Swapping antibody residues against UPF0235 protein A2544_00525

Target, UPF0235 protein A2544_00525: MKVFVKAKPNAKENKIIPPPLRLVPENEEWYTVSVKEPPIESRANEAITKLLAEHFKVSRSQVRLISGATSKRKVFEIRK

Starting Fv, with heavy (HC) and light (LC) chains each numbered sequentially: VH: EVTLKESGPALVKPTQTLTLTCTFSGFSLSTDGTEDGWIRQPPGKALEWLANIEDDGGKYYNPSLKNRLTISKDTSKNQVVLTMTNMDPVDTATYYCAREGIIFGFVWGQGTMVTVSS VL: DIQMTQSPSSLSASVGDRVTITCLASEDIEKILAWYQQKPGKAPKLLIYAADILASGVPSRFSGSGSGTDYTLTISSLQPEDFATYYCQQDKNDPFTFGGGTKVEIK

Predicted structure:
């Protein structure tokens, strides 16, 4: 399953906002993920991976960043 | 259905300030995870991104125009506003309101033609 | 800023032809690229996002490919309604930037 993420680093709280229902096709899931970590190298990406793993109730090894390592617009793969 | 509609003057004189308003219908501007902005296209030329404003109020501007642009939103009116100072004939273009965050990529309004001349 | 170089600037083709349009980014954009179709007097319409994902309601004759800096839009069998100008756009970082466009004319 592919998950599209808009990252917001340096946020006041860690937060996942799921996509607005009924505005997008079922297979085009866009999440906004806020993390306290700065946008420095892998810190924000690791925090996002942790939050996605918790949200989807999977292990961190089941969550893989596949695109957008240096971008606020990222694609993750979730293996359930 | 979600729609975006641009409004503002069709004609502006050189040195004047342009104010454009984008009105959204079919959903609220308080929808988390989205951002709204402006893109322009001079006649027969390529598209140029101008500015975006995020759901939390974060603002991003094209650096080449940053000193001339101000973007804001009024959630009570469901509107996003762009102000561009010191207009010049080279700024003659169709100005589009656009939304991102539903998918990767922009969803566009119909556009409004702005002509800058004496 | 990320520069987008699009080629060709124009082309003419017959109905049924396979058409290929290329877009080069000045740095790695990690497949965070969109393709738009624009008909005269109309707003751009999203065709492809994330380099290779077809937008809803777009005919399957359109496809996208590429990675890193090199990206391609393909129309497998050109139709009369495909007369338009096509733009690529990197969506990785602001300022978001567009290619110069490719005007497709049908003979």
């Amino acid at each position: 399953m592919k998950v599209f993420v808009k990252a917001k680093p340096n946020a006041k709280e860690n937060k996942i906002i799921p996509p607005p229902l009924r505005l997008v096709p079922e297979n085009e899931e866009w999440y906004t993920v806020s993390v306290k970590e700065p946008p420095i190298e892998s810190r924000a990406n690791e925090a996002i991976t942790k939050l996605l793993a918790e949200h989807f109730k999977v292990s961190r090894s089941q969550v893989r960043l596949i695109s957008g390592a240096t971008s606020k617009r990222k694609v993750f793969e979730i293996r359930k | 259905e979600v729609t975006l509609k641009e409004s503002g003057p069709a004609l502006v004189k050189p040195t004047q300030t342009l104010t454009l308003t984008c009105t959204f219908s079919g959903f609220s501007l308080s929808t988390d995870g989205t951002e709204d902005g402006w893109i322009r296209q001079p006649p027969g030329k390529a598209l140029e991104w101008l500015a975006n404003i995020e759901d939390d109020g974060g603002k991003y501007y094209n650096p080449s125009l940053k000193n001339r642009l101000t973007i804001s939103k009024d959630t009570s009116k469901n509107q996003v506003v762009l102000t561009m100072t010191n207009m010049d004939p080279v700024d003659t273009a169709t100005y589009y309101c656009a939304r991102e965050g539903i998918i990767f990529g922009f969803v566009w309004g119909q556009g409004t033609m702005v002509t800058v001349s004496s | 800023d990320i520069q987008m170089t699009q080629s060709p600037s124009s082309l003419s083709a017959s109905v049924g032809d396979r058409v290929t349009i290329t877009c080069l980014a000045s740095e790695d954009i990690e497949k965070i690229l969109a393709w738009y179709q624009q008909k005269p007097g109309k707003a751009p319409k999203l065709l492809i996002y994330a380099a290779d994902i077809l937008a809803s309601g777009v005919p399957s004759r359109f496809s996208g490919s590429g990675s890193g800096t090199d990206y391609t839009l393909t129309i497998s069998s050109l139709q009369p309604e495909d007369f338009a100008t096509y733009y690529c756009q990197q969506d990785k970082n602001d300022p978001f930037t567009f290619g110069g466009g490719t005007k497709v004319e049908i003979k």

All structures and binding effects below were computed, not measured.

1. The first mutant combined HC I102→F and LC A50→S. The isoleucine had rested on target L23 and V24, and the alanine had grazed target F4. Predicted binding was essentially unchanged, so the starting design remained the template. HC F102 lay against target P20 and LC S50 brushed target W30, perhaps trading one hydrophobic contact for another.

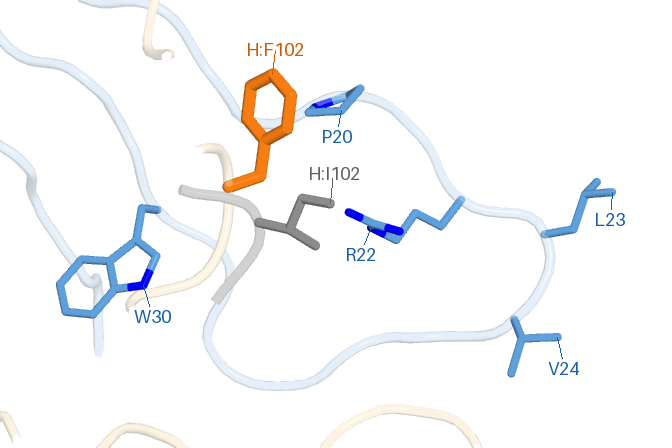
HC I102→F near target P20, L23 and V24, with the old side chain gray, the new one orange and target residues blue. Throughout, dashed lines are the polar contacts of just the one model drawn; a bond that most other predictions lack is treated as absent in the text.

2. HC T31→V came with LC D91→L. The threonine had touched target P20, and the aspartate had salt-bridged target R73. Predicted affinity rose, making this the template. HC V31 stayed on P20, while LC L91 lay against R73 and hydrogen-bonded it through the backbone. HC E100 also gained a bridge to target K6. Packing may serve LC 91 better than charge does.

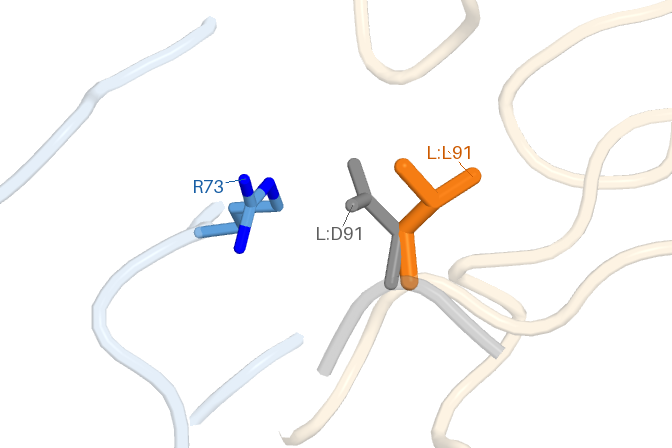
LC D91→L beside target R73.

3. Next were HC D32→P, which sat against target I17, and HC F104→M, whose ring had contacted target F4, R73 and K74. The calculation favored the pair, and both were kept. The proline still met I17, while the methionine retained only R73. Proline may have steadied CDR-H1, but the contacts alone did not explain the gain.

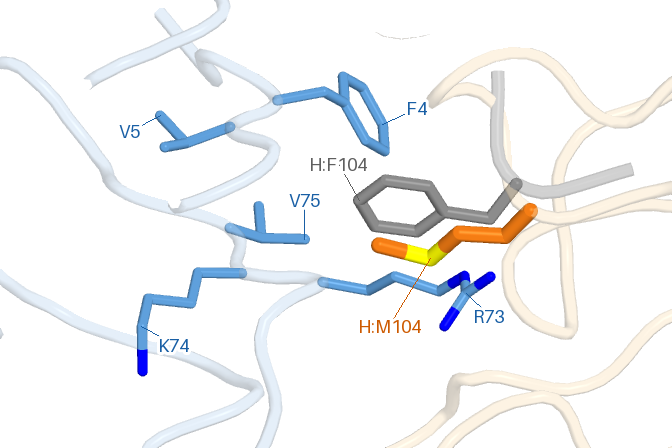
HC F104→M with target F4, R73 and K74.

4. HC D55→I and HC E100→S replaced acids that had paired with target K8 and with target K6 and R73, respectively. Predicted binding was far weaker. The isoleucine found no lasting contact and the serine hardly reached R73, so the lost salt bridges were the likely cause.

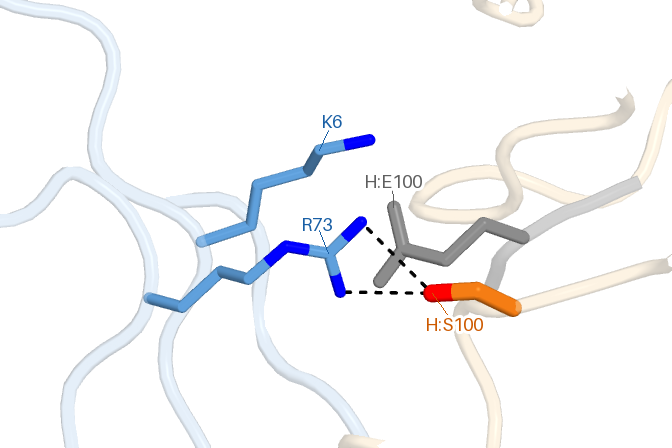
HC E100→S with target K6 and R73.

5. This mutant carried HC I102→T, LC I32→V and LC F96→L. HC I102 had by now been resting on target W30, and both LC residues on target R73. Predicted binding improved, and all three entered the template. HC T102 contacted target E29, LC V32 stayed on R73, and LC L96 only skimmed it. LC E30 also settled against target A69 and T70, suggesting that smaller side chains allowed a closer fit.

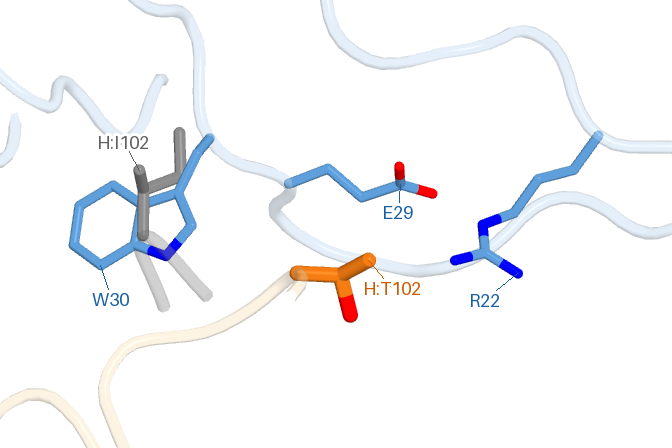
HC I102→T near target R22, E29 and W30, with the old binder laid onto the new pose.

6. LC L91→F and LC L96→W put aromatics where one leucine had held target R73 and the other had grazed it. Predicted affinity fell sharply. The rings made much the same contacts, but HC M104 came off R73 and LC E30 lost a backbone bond to target G68. Crowding around the arginine was a plausible cause.

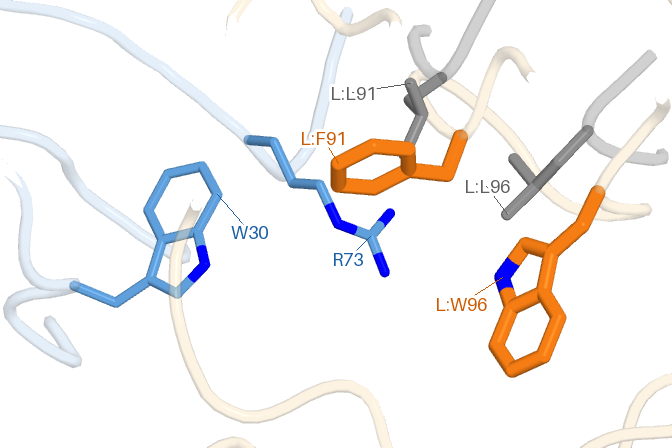
LC L91→F and LC L96→W with target W30 and R73.

7. HC I103→V was paired with LC I53→D. The former isoleucine had made a backbone hydrogen bond to target W30, and the latter had leaned on target F4. Predicted binding was stronger, and this became the template. HC V103 only brushed target E28 and W30, but LC D53 and its neighbor D52 both salt-bridged target K2, which probably supplied the gain.

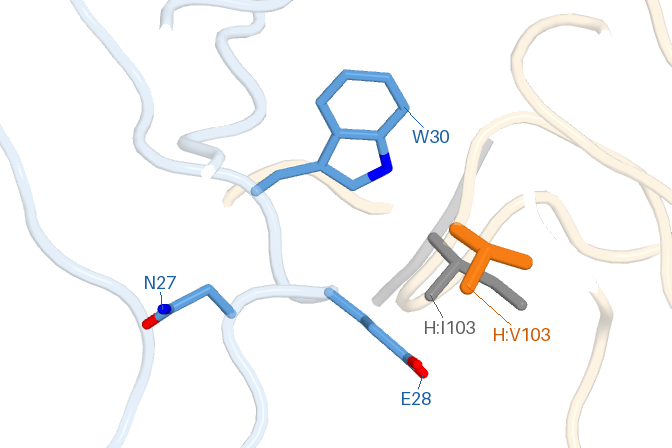
HC I103→V near target N27, E28 and W30.

8. LC L91→D restored the original residue at target R73, alongside LC N93→S, where the asparagine had scarcely met target T70. The calculation strongly disfavored this mutant. The aspartate regained its bridge to R73 but lost the backbone bond, and HC E100 lost target K6 and W30. This mirrored mutant 2, suggesting that a salt bridge can cost more nearby than it provides.

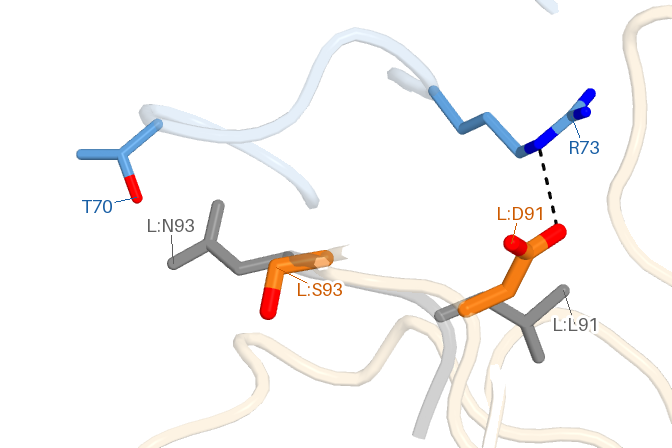
LC L91→D and LC N93→S with target T70 and R73.

9. HC P32→G and HC N52→R changed a proline lying on target I17 and an asparagine at the edge of target R73. Predicted affinity decreased. The glycine held no steady contact, and the arginine sat close to target K72 and R73. Lost packing and charge repulsion could both have contributed.

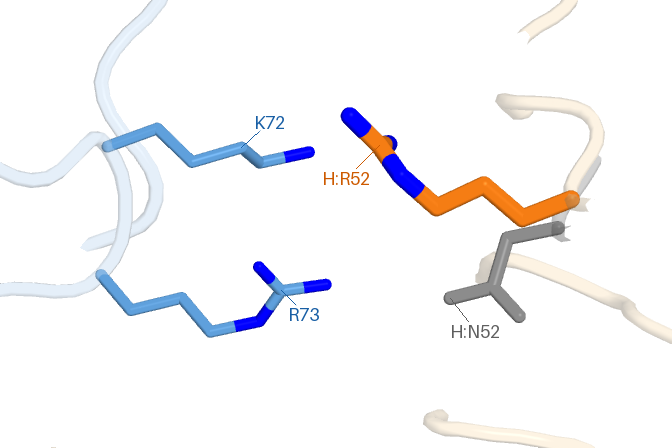
HC N52→R beside target K72 and R73.

10. LC V32→I and LC D53→T altered a contact with target R73 and a salt bridge to target K2, respectively. Predicted binding was reduced. The isoleucine also reached target G68, but LC E30 lost its backbone bond there, and the threonine merely grazed target K2 and F4. The missing charge, the added bulk or both may have been responsible.

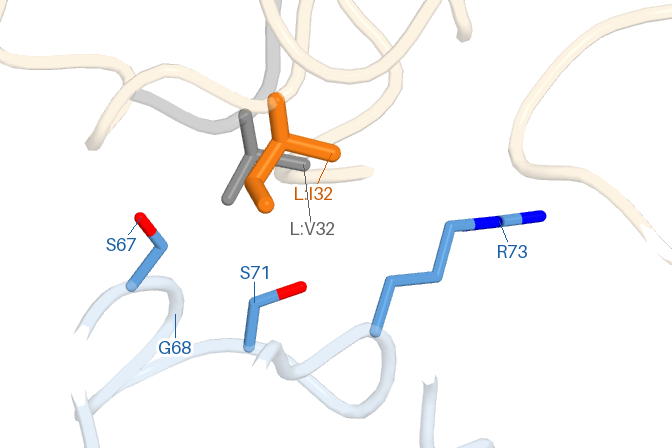
LC V32→I with target G68, S71 and R73.

11. HC E35→R came with HC E100→P. Both glutamates had bridged target K6 and R73, and HC E35 had also bridged target K72. Predicted affinity fell steeply. The complex could not be modelled reliably, leaving the new contacts unknown, but reversing one charge and removing another probably spoiled the match to this basic patch.

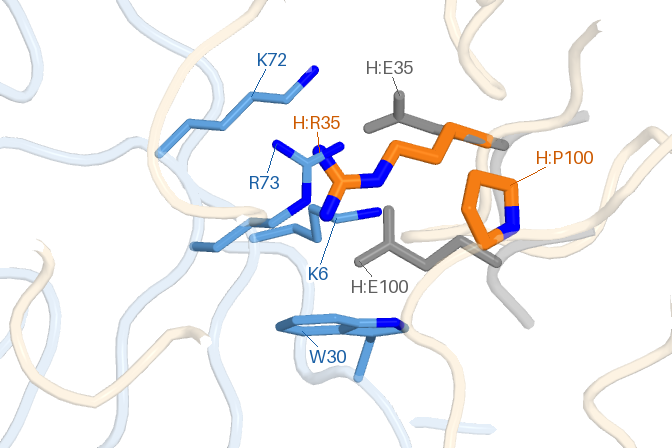
HC E35→R and HC E100→P laid onto the earlier pose, near target K6, W30, K72 and R73.

12. Next came HC T102→N and LC L91→F. The threonine had packed and backbone-bonded with target E29, as had the leucine with target R73. Predicted binding was weaker. The asparagine only skimmed target E28, E29 and W30, while the phenylalanine kept the leucine's contacts. Losing the hold on E29 may have mattered, though the ring could also have fitted poorly.

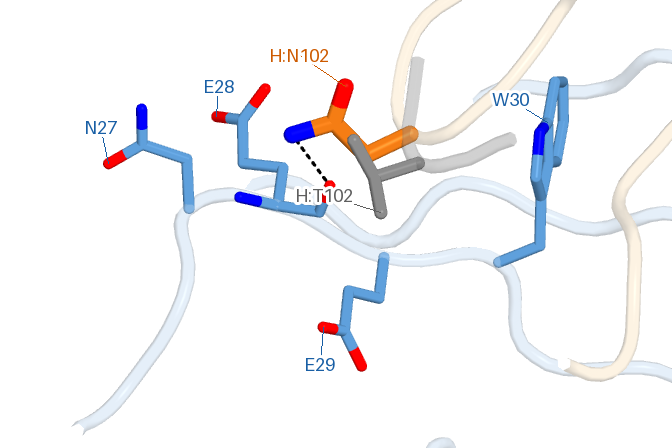
HC T102→N near target E28, E29 and W30.

13. LC D53→I and LC L91→E replaced partners of target K2 and R73, respectively. The pair was disfavored by the calculation. The isoleucine returned to target F4, and neither it nor LC D52 bridged K2. The glutamate kept the leucine's contacts without adding a salt bridge, so releasing K2 was the most visible explanation.

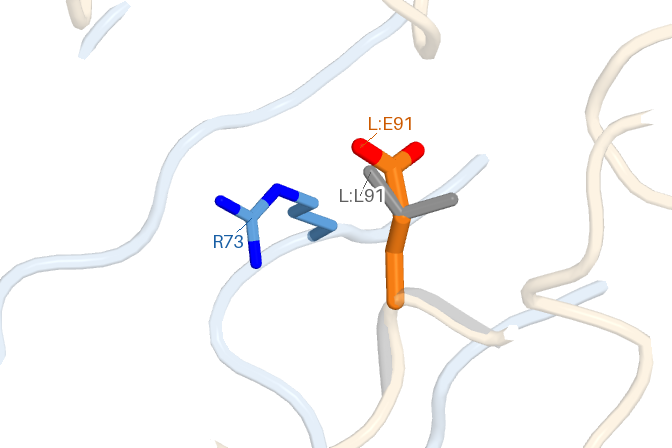
LC L91→E beside target R73.

14. HC V31→Y accompanied HC E100→D. The valine had touched target P20, and the glutamate target K6, W30 and R73. Predicted affinity stayed about level, and the template was retained. In a shifted pose, the tyrosine spread along target I17 to P20, the aspartate bridged only R73, and HC E54 picked up K6. Gains and losses may have cancelled.

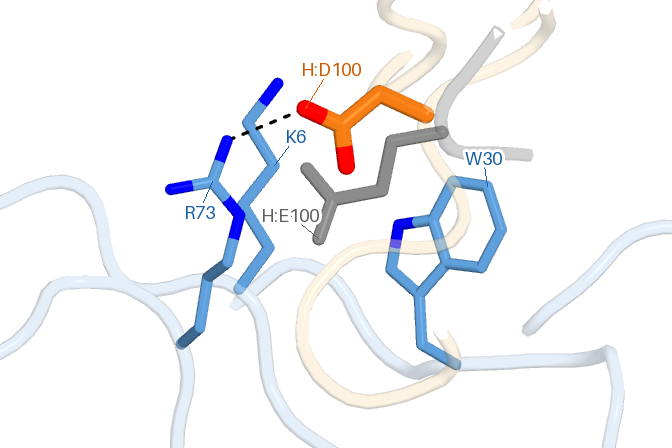
HC E100→D with target K6, W30 and R73.

15. HC N52→P and LC V32→L both bordered target R73, which the asparagine had brushed and the valine had pressed against. Predicted affinity fell. The proline made no stable contact. The leucine stayed on R73, but LC E30 changed its bonding to target G68 and stopped packing against target T70. As in mutant 10, extra bulk may have disturbed that loop contact.

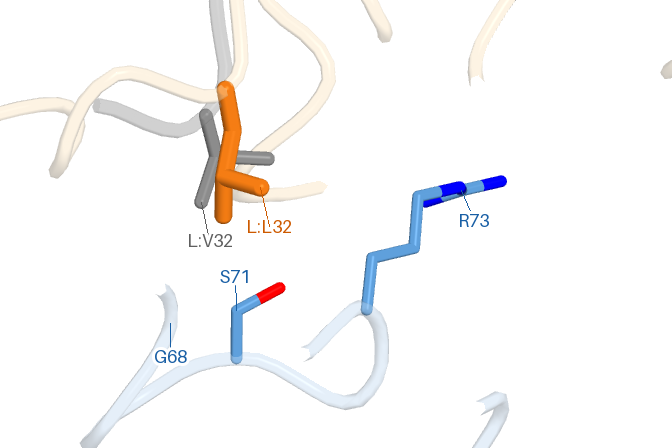
LC V32→L near target G68, S71 and R73.

16. LC A50→V and LC L96→R changed an alanine on target F4 and a leucine just reaching target R73. Predicted binding was greatly reduced. The valine added contact with target V75, while the arginine landed beside target K72 and R73, making repulsion the likelier culprit.

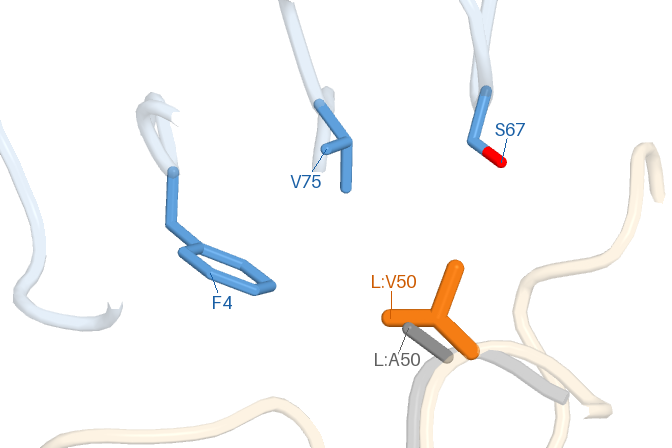
LC A50→V with target F4, S67 and V75.

17. HC G33→Y was combined with HC T102→I. The glycine's backbone had bonded to target K6 and T32, and the threonine's to target E29. The result was a decrease in predicted affinity. The tyrosine covered target I17 to P20 and T32, apparently displacing HC P32 from I17, and the isoleucine's backbone bonded to target W30. The new packing seemingly did not repay the original hydrogen bonds.

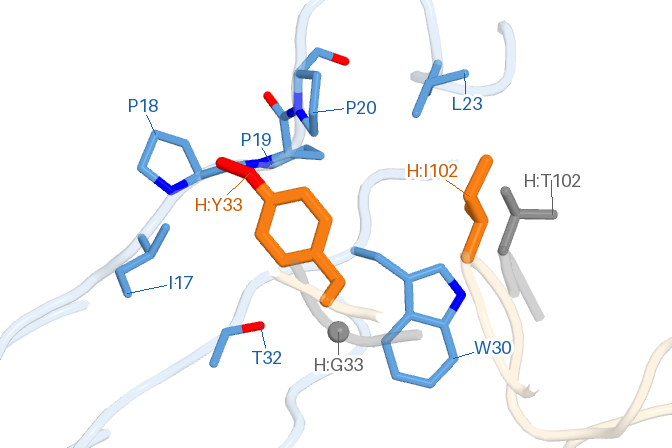
HC G33→Y and HC T102→I near target I17, P20, W30 and T32.

18. HC E54→A, HC D56→L and LC K92→N came together. Both acids had bridged target K8, the glutamate had also reached target K72, and the lysine's backbone had bonded to target S71. Predicted binding was much weaker. No dependable pose emerged, so blaming the lost acids remained an inference.

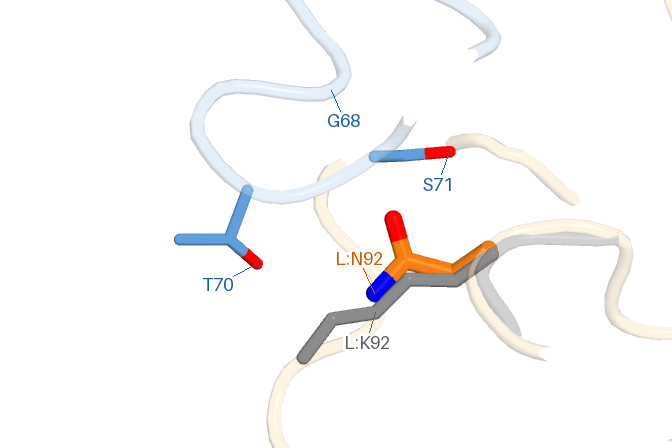
LC K92→N laid onto the earlier pose, near target G68, T70 and S71.

The best design was mutant 7, with far stronger predicted binding than the start and a moderately confident modelled interface. It carried HC T31→V, D32→P, I102→T, I103→V and F104→M, plus LC I32→V, I53→D, D91→L and F96→L.

Its sequence: VH: EVTLKESGPALVKPTQTLTLTCTFSGFSLSVPGTEDGWIRQPPGKALEWLANIEDDGGKYYNPSLKNRLTISKDTSKNQVVLTMTNMDPVDTATYYCAREGTVMGFVWGQGTMVTVSS VL: DIQMTQSPSSLSASVGDRVTITCLASEDIEKVLAWYQQKPGKAPKLLIYAADDLASGVPSRFSGSGSGTDYTLTISSLQPEDFATYYCQQLKNDPLTFGGGTKVEIK

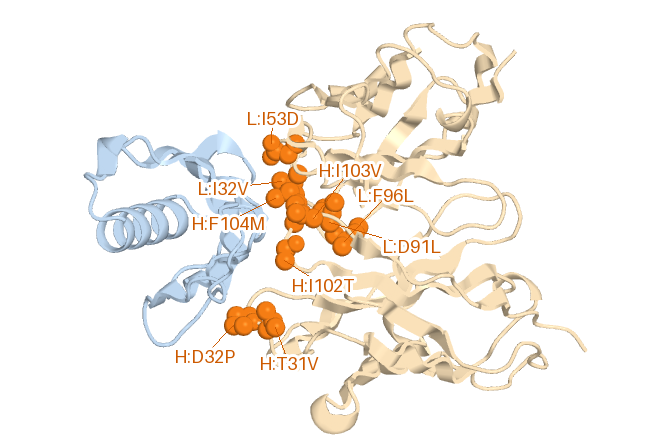
The final complex, with the target pale blue, the binder pale orange and side chains differing from the start as orange spheres.

No swap was tested alone, so individual preferences remained inferences. Above all, the predictions favored acids facing the target's basic residues: HC E35 and E100 at target K6 and R73, HC E54, D55 and D56 around target K8 and K72, and LC D52 and D53 at target K2. Around target R73 they also favored modest nonpolar side chains, namely LC V32, L91 and L96 and HC M104. The preferred design kept HC V31 and P32 on target P20 and I17, with backbone hydrogen bonds from HC G33, HC T102 and LC E30.

The calculation disfavored mutants that removed those acids, put arginine near target K72 and R73, enlarged HC G33 or LC V32, or gave LC 91 an acid or an aromatic ring.